The binder covers a patch of strands and adjoining loops on a phage-related protein from Methanobrevibacter. Several leucines and a proline give this surface a nonpolar character, while asparagines and a lysine offer partners for hydrogen bonds and charge pairing. The binder is a helical miniprotein of 78 residues.

Target sequence: MSNNYLPKKLEIKYSHQIDGTKSIKLLNGTLLVNNPNPELIDINQIDEEKWIEFWDAVEKIGLWDLEEVYESCTLDGGFTWKIEIEYGNREINSYGANMEPKIIMGDKVYSVLEELYKSIEELISLD

Starting binder sequence: SNRSAAEYLAEAQALADELRYKAENLDRVPLDFEEAIEIFLRVAAAARASGTREGKRIEQEAFDDFEKILEYLERKSQ

Co-folded model of the target and the binder:
């Protein structure tokens, strides 16, 4: 029996032609993190509280409501991204090229990808 | 340590080659999760000890091969 706060599937990848690739992927109980250096983290070493905070952040940024595809037809492109998560009864499979999802919170517009990676950094900080 | 950057690179490359071979021969090589992790961690340690850009490249390629191995093992366990 796995713990309720652990995802069944977690993959987030961002690839920029100039800035490189960063990613996190859950495989066989291990988080394979590349940001920018490879790192392996046992998911059971991350406190339940940090997982709960992560899922709260995911909810607040509207991650579960993203469209399936975000693509720009312009030739001025330099990045791709992928989000695939399965957590409890929630599931998202979203991909984009040269177009990032945005969310409106109050009077401000936020990048979903930027907010998600901030949440990832908090999640994997083992201080 | 008395080991040079070139010696660390050679070690990292040899271990990365072993991992690459396993990743390319998944159906023919006995392999488990702990063995794959151990080999990758040894690549990473040697590559980082070299302190070189080539070491970083070796580590990243090994990480990609390592991911392929874990994906295979996860599929087999389902």
């Amino acid at each position: 029996m796995s713990n309720n706060y652990l995802p069944k599937k977690l993959e987030i990848k961002y690839s920029h032609q100039i800035d490189g690739t960063k990613s996190i992927k859950l495989l066989n109980g291990t988080l394979l993190v590349n940001n920018p250096n490879p790192e392996l983290i046992d998911i059971n070493q991350i406190d339940e509280e940090k997982w709960i905070e992560f899922w709260d952040a995911v909810e607040k940024i509207g991650l579960w409501d993203l469209e399936e595809v975000y693509e720009s037809c312009t030739l001025d492109g330099g990045f791709t991204w992928k989000i695939e998560i399965e957590y409890g009864n929630r599931e998202i499979n979203s991909y984009g090229a040269n177009m990032e999802p945005k969310i409106i919170m109050g009077d401000k517009v936020y990048s979903v990808l930027e907010e998600l990676y901030k949440s990832i950094e908090e999640l994997i900080s083992l201080d | 340590s008395n080991r040079s950057a070139a010696e660390y690179l050679a070690e990292a490359q040899a271990l990365a080659d072993e991992l690459r071979y396993k990743a390319e021969n998944l159906d023919r090589v006995p392999l488990d999760f702990e063995e794959a992790i151990e080999i990758f961690l040894r690549v990473a340690a040697a590559a980082r000890a070299s302190g070189t850009r080539e070491g970083k490249r070796i580590e990243q390629e090994a990480f990609d091969d390592f991911e392929k191995i874990l994906e295979y093992l996860e599929r087999k366990s389902q």

In the starting design, helix 2 of the binder lies mainly against target L40, and helix 3 runs from target P38 and N34 across L32 to K25 and L27. All structures and outcomes here are computed, and none has been checked by experiment. Each variant is compared with the reference, the best design up to that point. Residues belong to the binder unless marked as the target's.

## Variant 1: F63->V

F63, on helix 3, rests its ring against target L32, N34 and P38. With valine in its place, predicted binding is far weaker. The calculation cannot place this variant reliably on the target, so its contacts cannot be read. A small, branched side chain probably fails to cover the surface that the ring spans.

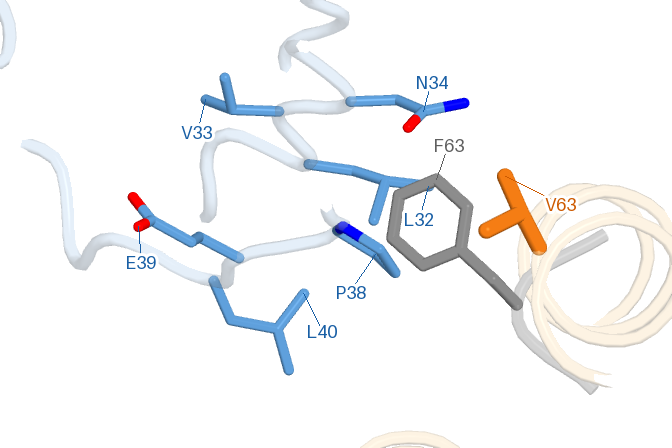
F63->V near target L32, N34, P38 and L40, with the old side chain in gray, the new one in orange and target residues in blue. Dashes in these pictures mark polar contacts in a single prediction; the discussion ignores those that don't recur across predictions.

## Variant 2: F33->P

Proline replaces F33, a helix 2 residue that touches the target's loop residue N28. The variant is predicted to bind better and becomes the reference, so P33 is carried forward.

P33 has no lasting contact with the target, and L70 loses its contact with target L32. These changes do not explain the gain. One possibility is that proline, whose ring restricts the backbone and often suits the first turn of a helix, steadies this end of helix 2.

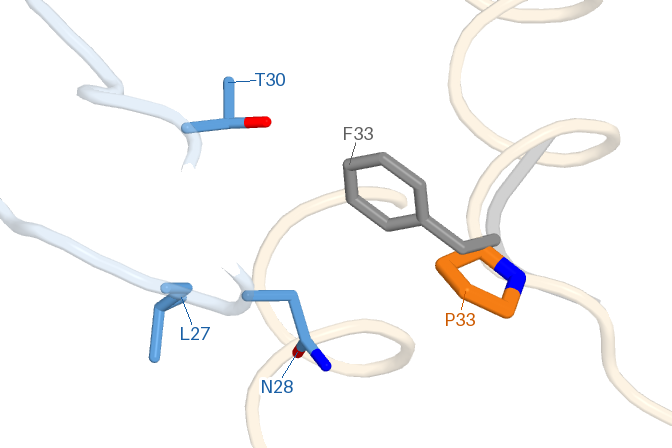
F33->P beside target L27, N28 and T30.

## Variant 3: L70->I

L70, on helix 3, leans against target L27 and is exchanged here for its isomer, isoleucine. The predicted loss is large. I70 still touches target L27, so the contacts alone give no reason. Isoleucine branches closer to the backbone than leucine does, and that shape may fit poorly here even though the two are similarly hydrophobic.

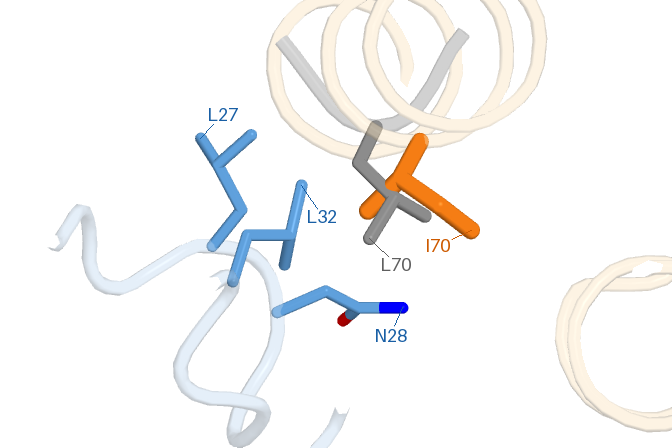
L70->I with target L27, N28 and L32.

## Variant 4: E67->F

E67, on helix 3, forms a salt bridge with target K25 and touches target L32, but also lies near the like charge of target E11. Phenylalanine at this position is strongly disfavored by the calculation.

The ring lies against target K25 and L32, and L70 regains contact with target L32. Removing the carboxylate eliminates both the repulsion and the salt bridge. The charge pair appears to be worth more than the relief and the new nonpolar contact together, though the ring's bulk may also contribute.

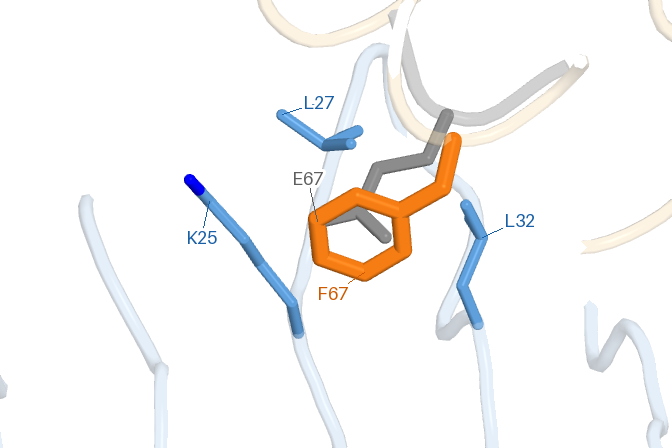
E67->F next to target K25, L27 and L32.

## Variant 5: E59->V

Valine replaces E59, which sits on helix 3 against target P38. Predicted binding is essentially unchanged, and the reference keeps its glutamate. V59 also touches target P38, while F63 adds a contact with target L40. The negative charge seems unnecessary, since the carbon atoms of either side chain can meet a proline ring.

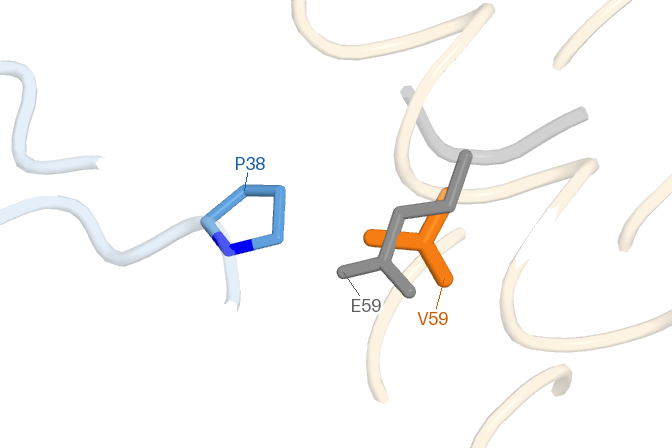
E59->V beside target P38.

## Variant 6: I37->K

I37 is one of the helix 2 residues gathered around target L40. Substituting lysine is predicted to boost binding, and the reference now carries F33->P + I37->K.

K37 keeps the contact with target L40, as the hydrocarbon stem of lysine allows. Elsewhere, F63 reaches target L40 and L70 meets target N28, while E74 loses a hydrogen bond to the backbone of that asparagine. Lysine may suit this spot by combining nonpolar contact with a positive charge near an acidic target. No new salt bridge appears, however, so the explanation is tentative.

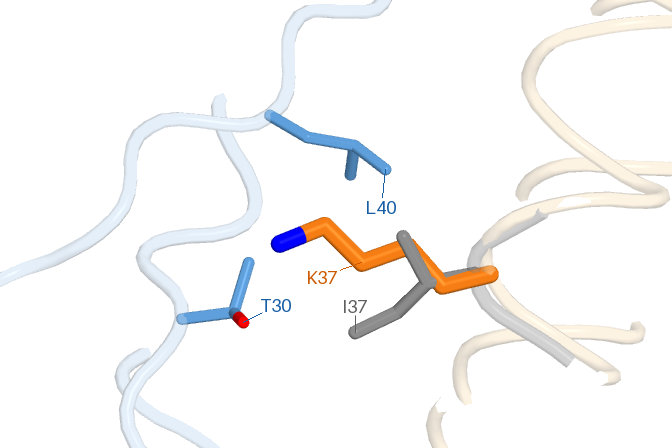
I37->K with target T30 and L40.

## Variant 7: E59->K

This substitution reverses the charge of E59, the neighbor of target P38. The calculation shows no clear preference, and lysine is not retained.

K59 stays against target P38 and forms hydrogen bonds to its backbone and to target N37. Q60 also gains contact with target P38, and F63 with target V33. In exchange, R48 loses its hydrogen bond to the target P38 backbone, E67 its salt bridge with target K25, and L70 its contact with target N28. The gains and losses plausibly cancel.

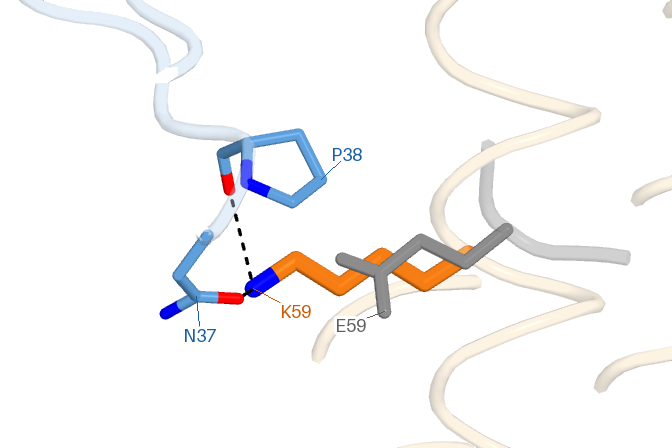
E59->K near target N37 and P38.

## Variant 8: L41->R

L41, on helix 2, touches target L40 and is changed to arginine. The variant is predicted to bind about as well as the reference, which stays as it is. R41 finds no stable partner on the target, while K37 gains a hydrogen bond to target T30. Either the leucine contact contributes little or the new bond makes up for it.

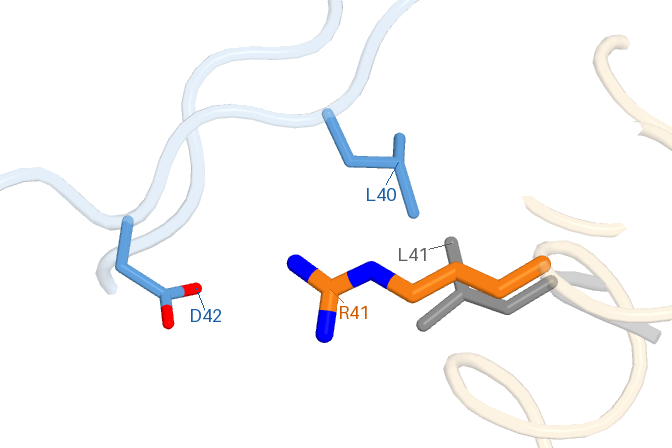
L41->R with target L40 and D42.

## Variant 9: L70->N

In the current reference, L70 touches target L27 and N28. Asparagine, similar in size but polar, is predicted to diminish binding.

N70 remains against target L27 and forms hydrogen bonds to target N28 through both its side chain and its backbone. An amide must give up bonds to water to make bonds at an interface, so these probably do not repay the lost hydrophobic surface. Together with the isoleucine result, this suggests that both the shape and the nonpolar character of leucine matter.

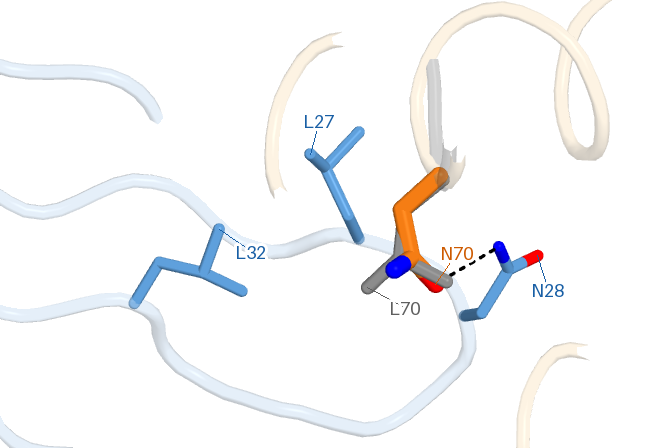
L70->N beside target L27, N28 and L32.

## Variant 10: F63->P

Proline replaces F63, whose ring now reaches target L32, N34, P38 and L40. The variant is predicted to bind far worse.

P63 touches only target P38. Along the same helix, Q60 loses its hydrogen bond to target N34, E67 its contact with target L32, and E71 its contact with target L27. New interactions of K37 with target T30 and F40 with target L32 do not compensate. Besides removing the ring, proline probably distorts the middle of helix 3, because it cannot donate a backbone hydrogen bond.

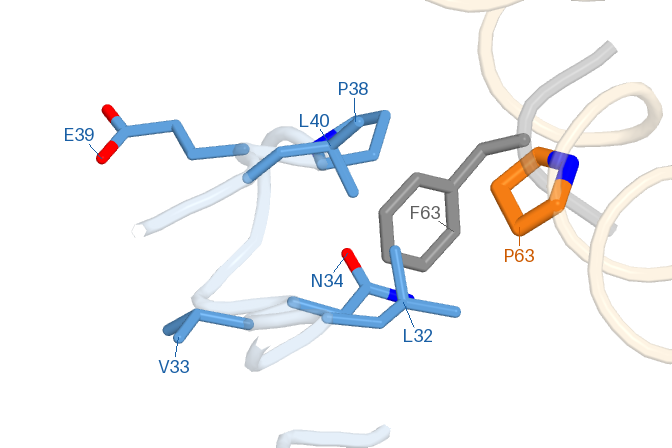
F63->P among target L32, N34, P38 and L40.

## Variant 11: E59->V

Valine again replaces E59 beside target P38, this time in a reference containing K37. Predicted binding holds about level, and the substitution is not carried forward. V59 maintains the proline contact, and E74 recovers its hydrogen bond to the backbone of target N28. The same outcome in two backgrounds supports the view that the charge at position 59 is dispensable.

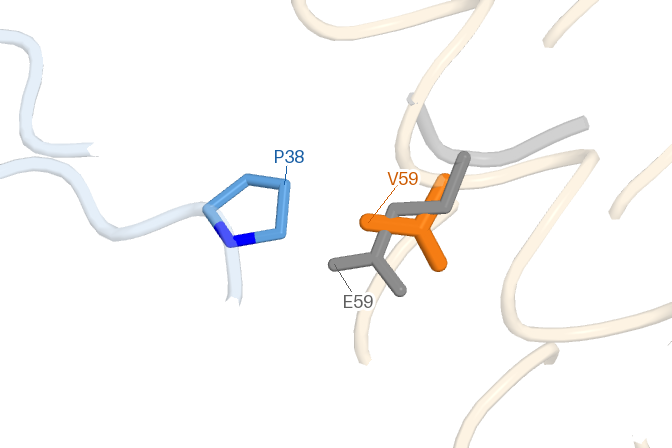
E59->V next to target P38.

## Variant 12: A14->R

A14 lies on helix 1 and has no persistent contact with the target. Arginine brings no appreciable predicted gain or loss, so alanine stays. R14 likewise makes no lasting contact, and the position is probably too remote from the interface for the added size and charge to matter.

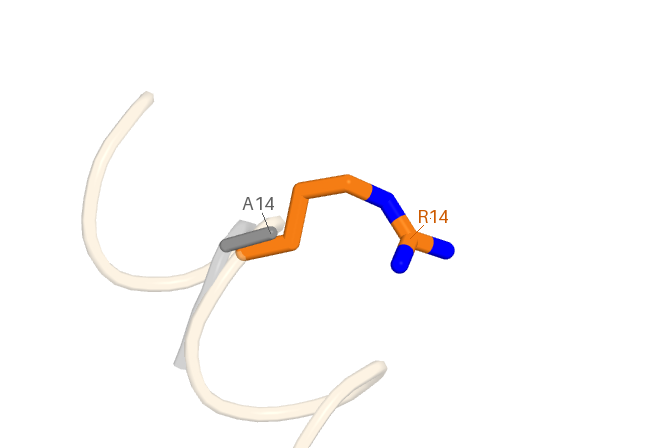
A14->R, with no target residue near enough to be drawn.

## Variant 13: E71->L

E71, on helix 3, lies against target K25 and L27 and forms a salt bridge with the lysine. When leucine takes its place, predicted binding is weaker. L71 retains only the contact with target L27. As at position 67, a nonpolar side chain appears to be a poor trade for an acid paired with target K25.

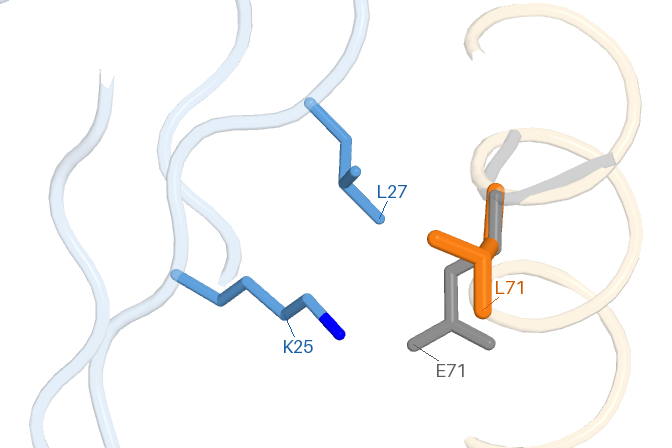
E71->L with target K25 and L27.

## Variant 14: F66->M

F66, on helix 3, spans target L32 and L40. Methionine leaves predicted binding about the same, and the reference keeps phenylalanine.

M66 touches target L40 but not L32, and L41 loses contact with target L40. Meanwhile, K37 meets and hydrogen-bonds to target T30, and F63 reaches target V33. A flexible hydrophobic side chain seems adequate here, perhaps because its neighbors adjust.

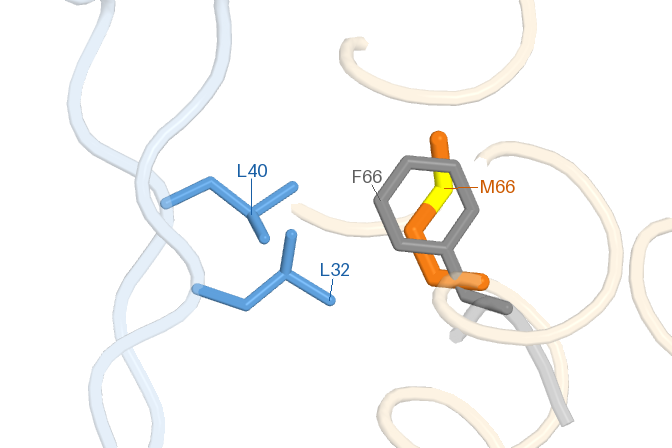
F66->M near target L32 and L40.

## Variant 15: Q60->R

Q60, on helix 3, forms a hydrogen bond with target N34. Changing it to the longer, positively charged arginine gives a predicted loss.

R60 still bonds to target N34 and adds a hydrogen bond to the backbone of target P36, but F63 no longer touches target N34. The larger side chain may disturb the seating of the nearby ring, at a cost greater than the extra bond returns.

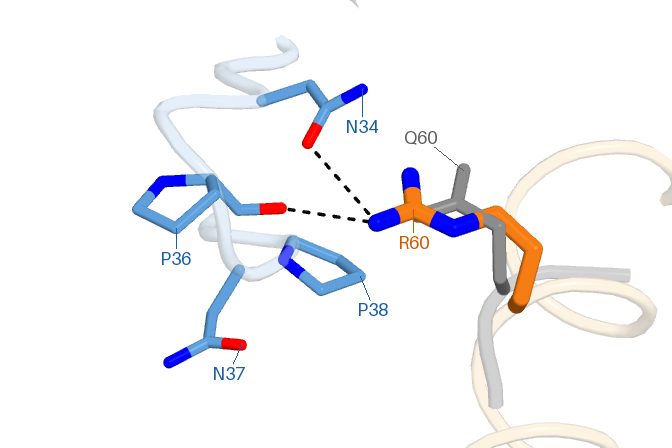
Q60->R beside target N34, P36, N37 and P38.

## Variant 16: E59->Y

Tyrosine puts an aromatic ring where E59 meets target P38. The calculation disfavors this variant.

Y59 lies against target P38 and hydrogen-bonds to its backbone, while R48 loses its own bond there. L41 also parts from target L40, and F66 from target L32. Each of these losses occurs in another variant with little effect, so none is a sufficient explanation alone. The rigid bulk of tyrosine may shift the binder in a way that valine and flexible lysine do not.

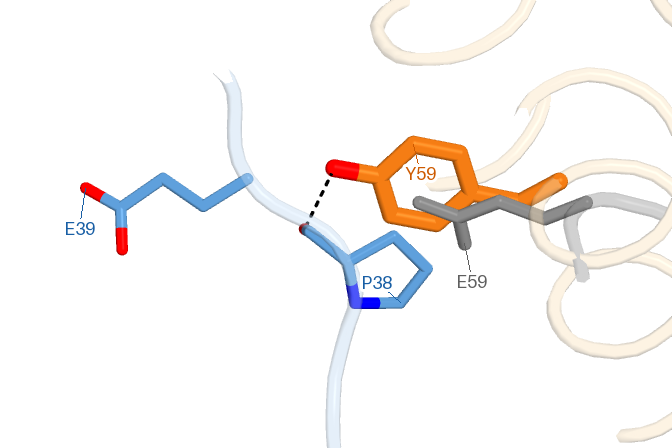
E59->Y with target P38 and E39.

## Variant 17: E71->D

Aspartate shortens E71, which pairs with target K25 and touches target L27, while preserving its charge. Predicted binding is comparable, and the reference is unchanged.

D71 keeps the salt bridge but gives up the other contacts with target K25 and L27, and L70 loses touch with target N28. The comparison with E71->L is instructive: keeping the charge pair alone is tolerated, whereas keeping the nonpolar contact alone is not. Charge therefore seems to be the main contribution of this position.

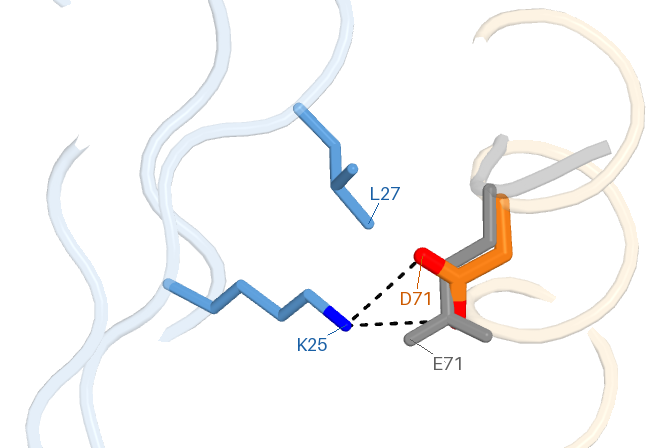
E71->D next to target K25 and L27.

## Variant 18: F63->V

Valine replaces F63 in the reference carrying P33 and K37, where the ring contacts target L32, N34, P38 and L40. The result is a large predicted loss. V63 reaches only target P38, and a new contact between E67 and target L27 does not offset the change. The substitutions on helix 2 apparently leave the binder dependent on the broad coverage of this ring.

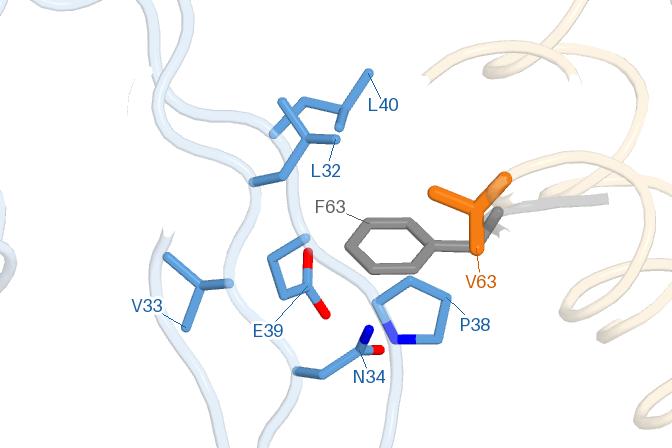
F63->V among target L32, N34, P38 and L40.

## What the target wants from a binder

The best design of the series carries F33->P + I37->K. It is predicted to bind far better than the starting design, and its interface is modelled with confidence.

Final binder sequence: SNRSAAEYLAEAQALADELRYKAENLDRVPLDPEEAKEIFLRVAAAARASGTREGKRIEQEAFDDFEKILEYLERKSQ

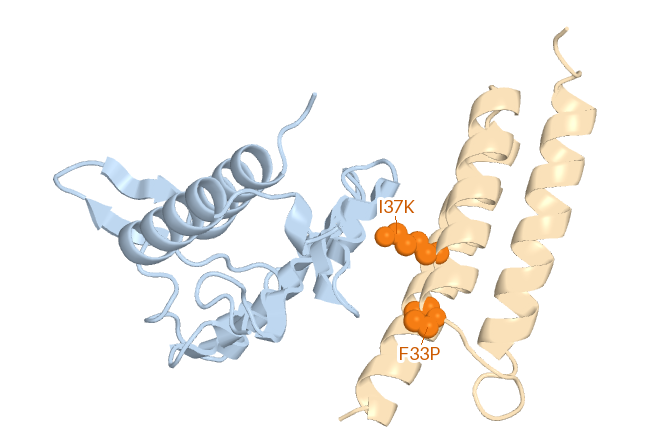
The final complex, with the target in pale blue, the binder in pale orange and the side chains introduced by F33->P + I37->K as orange spheres.

The predictions favor an interface carried mainly by helix 3. Phenylalanine at position 63 covers target L32, N34, P38 and L40, and leucine at 70 fits against target L27 and N28. Acidic side chains at 67 and 71 pair with target K25, with either glutamate or aspartate serving at 71. Glutamine is preferred to arginine at 60 as the partner of target N34.

On helix 2, the calculation favors proline at 33 and lysine at 37. The surroundings of target L40 are fairly tolerant, accepting methionine at 66 or arginine at 41. F40 touches that leucine and R48 bonds to the target P38 backbone, but their importance is untested. Position 59 accepts glutamate, valine or lysine.

The predictions argue against valine or proline at 63, isoleucine or asparagine at 70, tyrosine at 59, and nonpolar replacements for the acids facing target K25. Extra hydrogen bonds from positions 59, 60 and 70 bring no predicted gain, so the calculation favors preserving the hydrophobic fit and charge pairs of helix 3 over adding polar contacts there.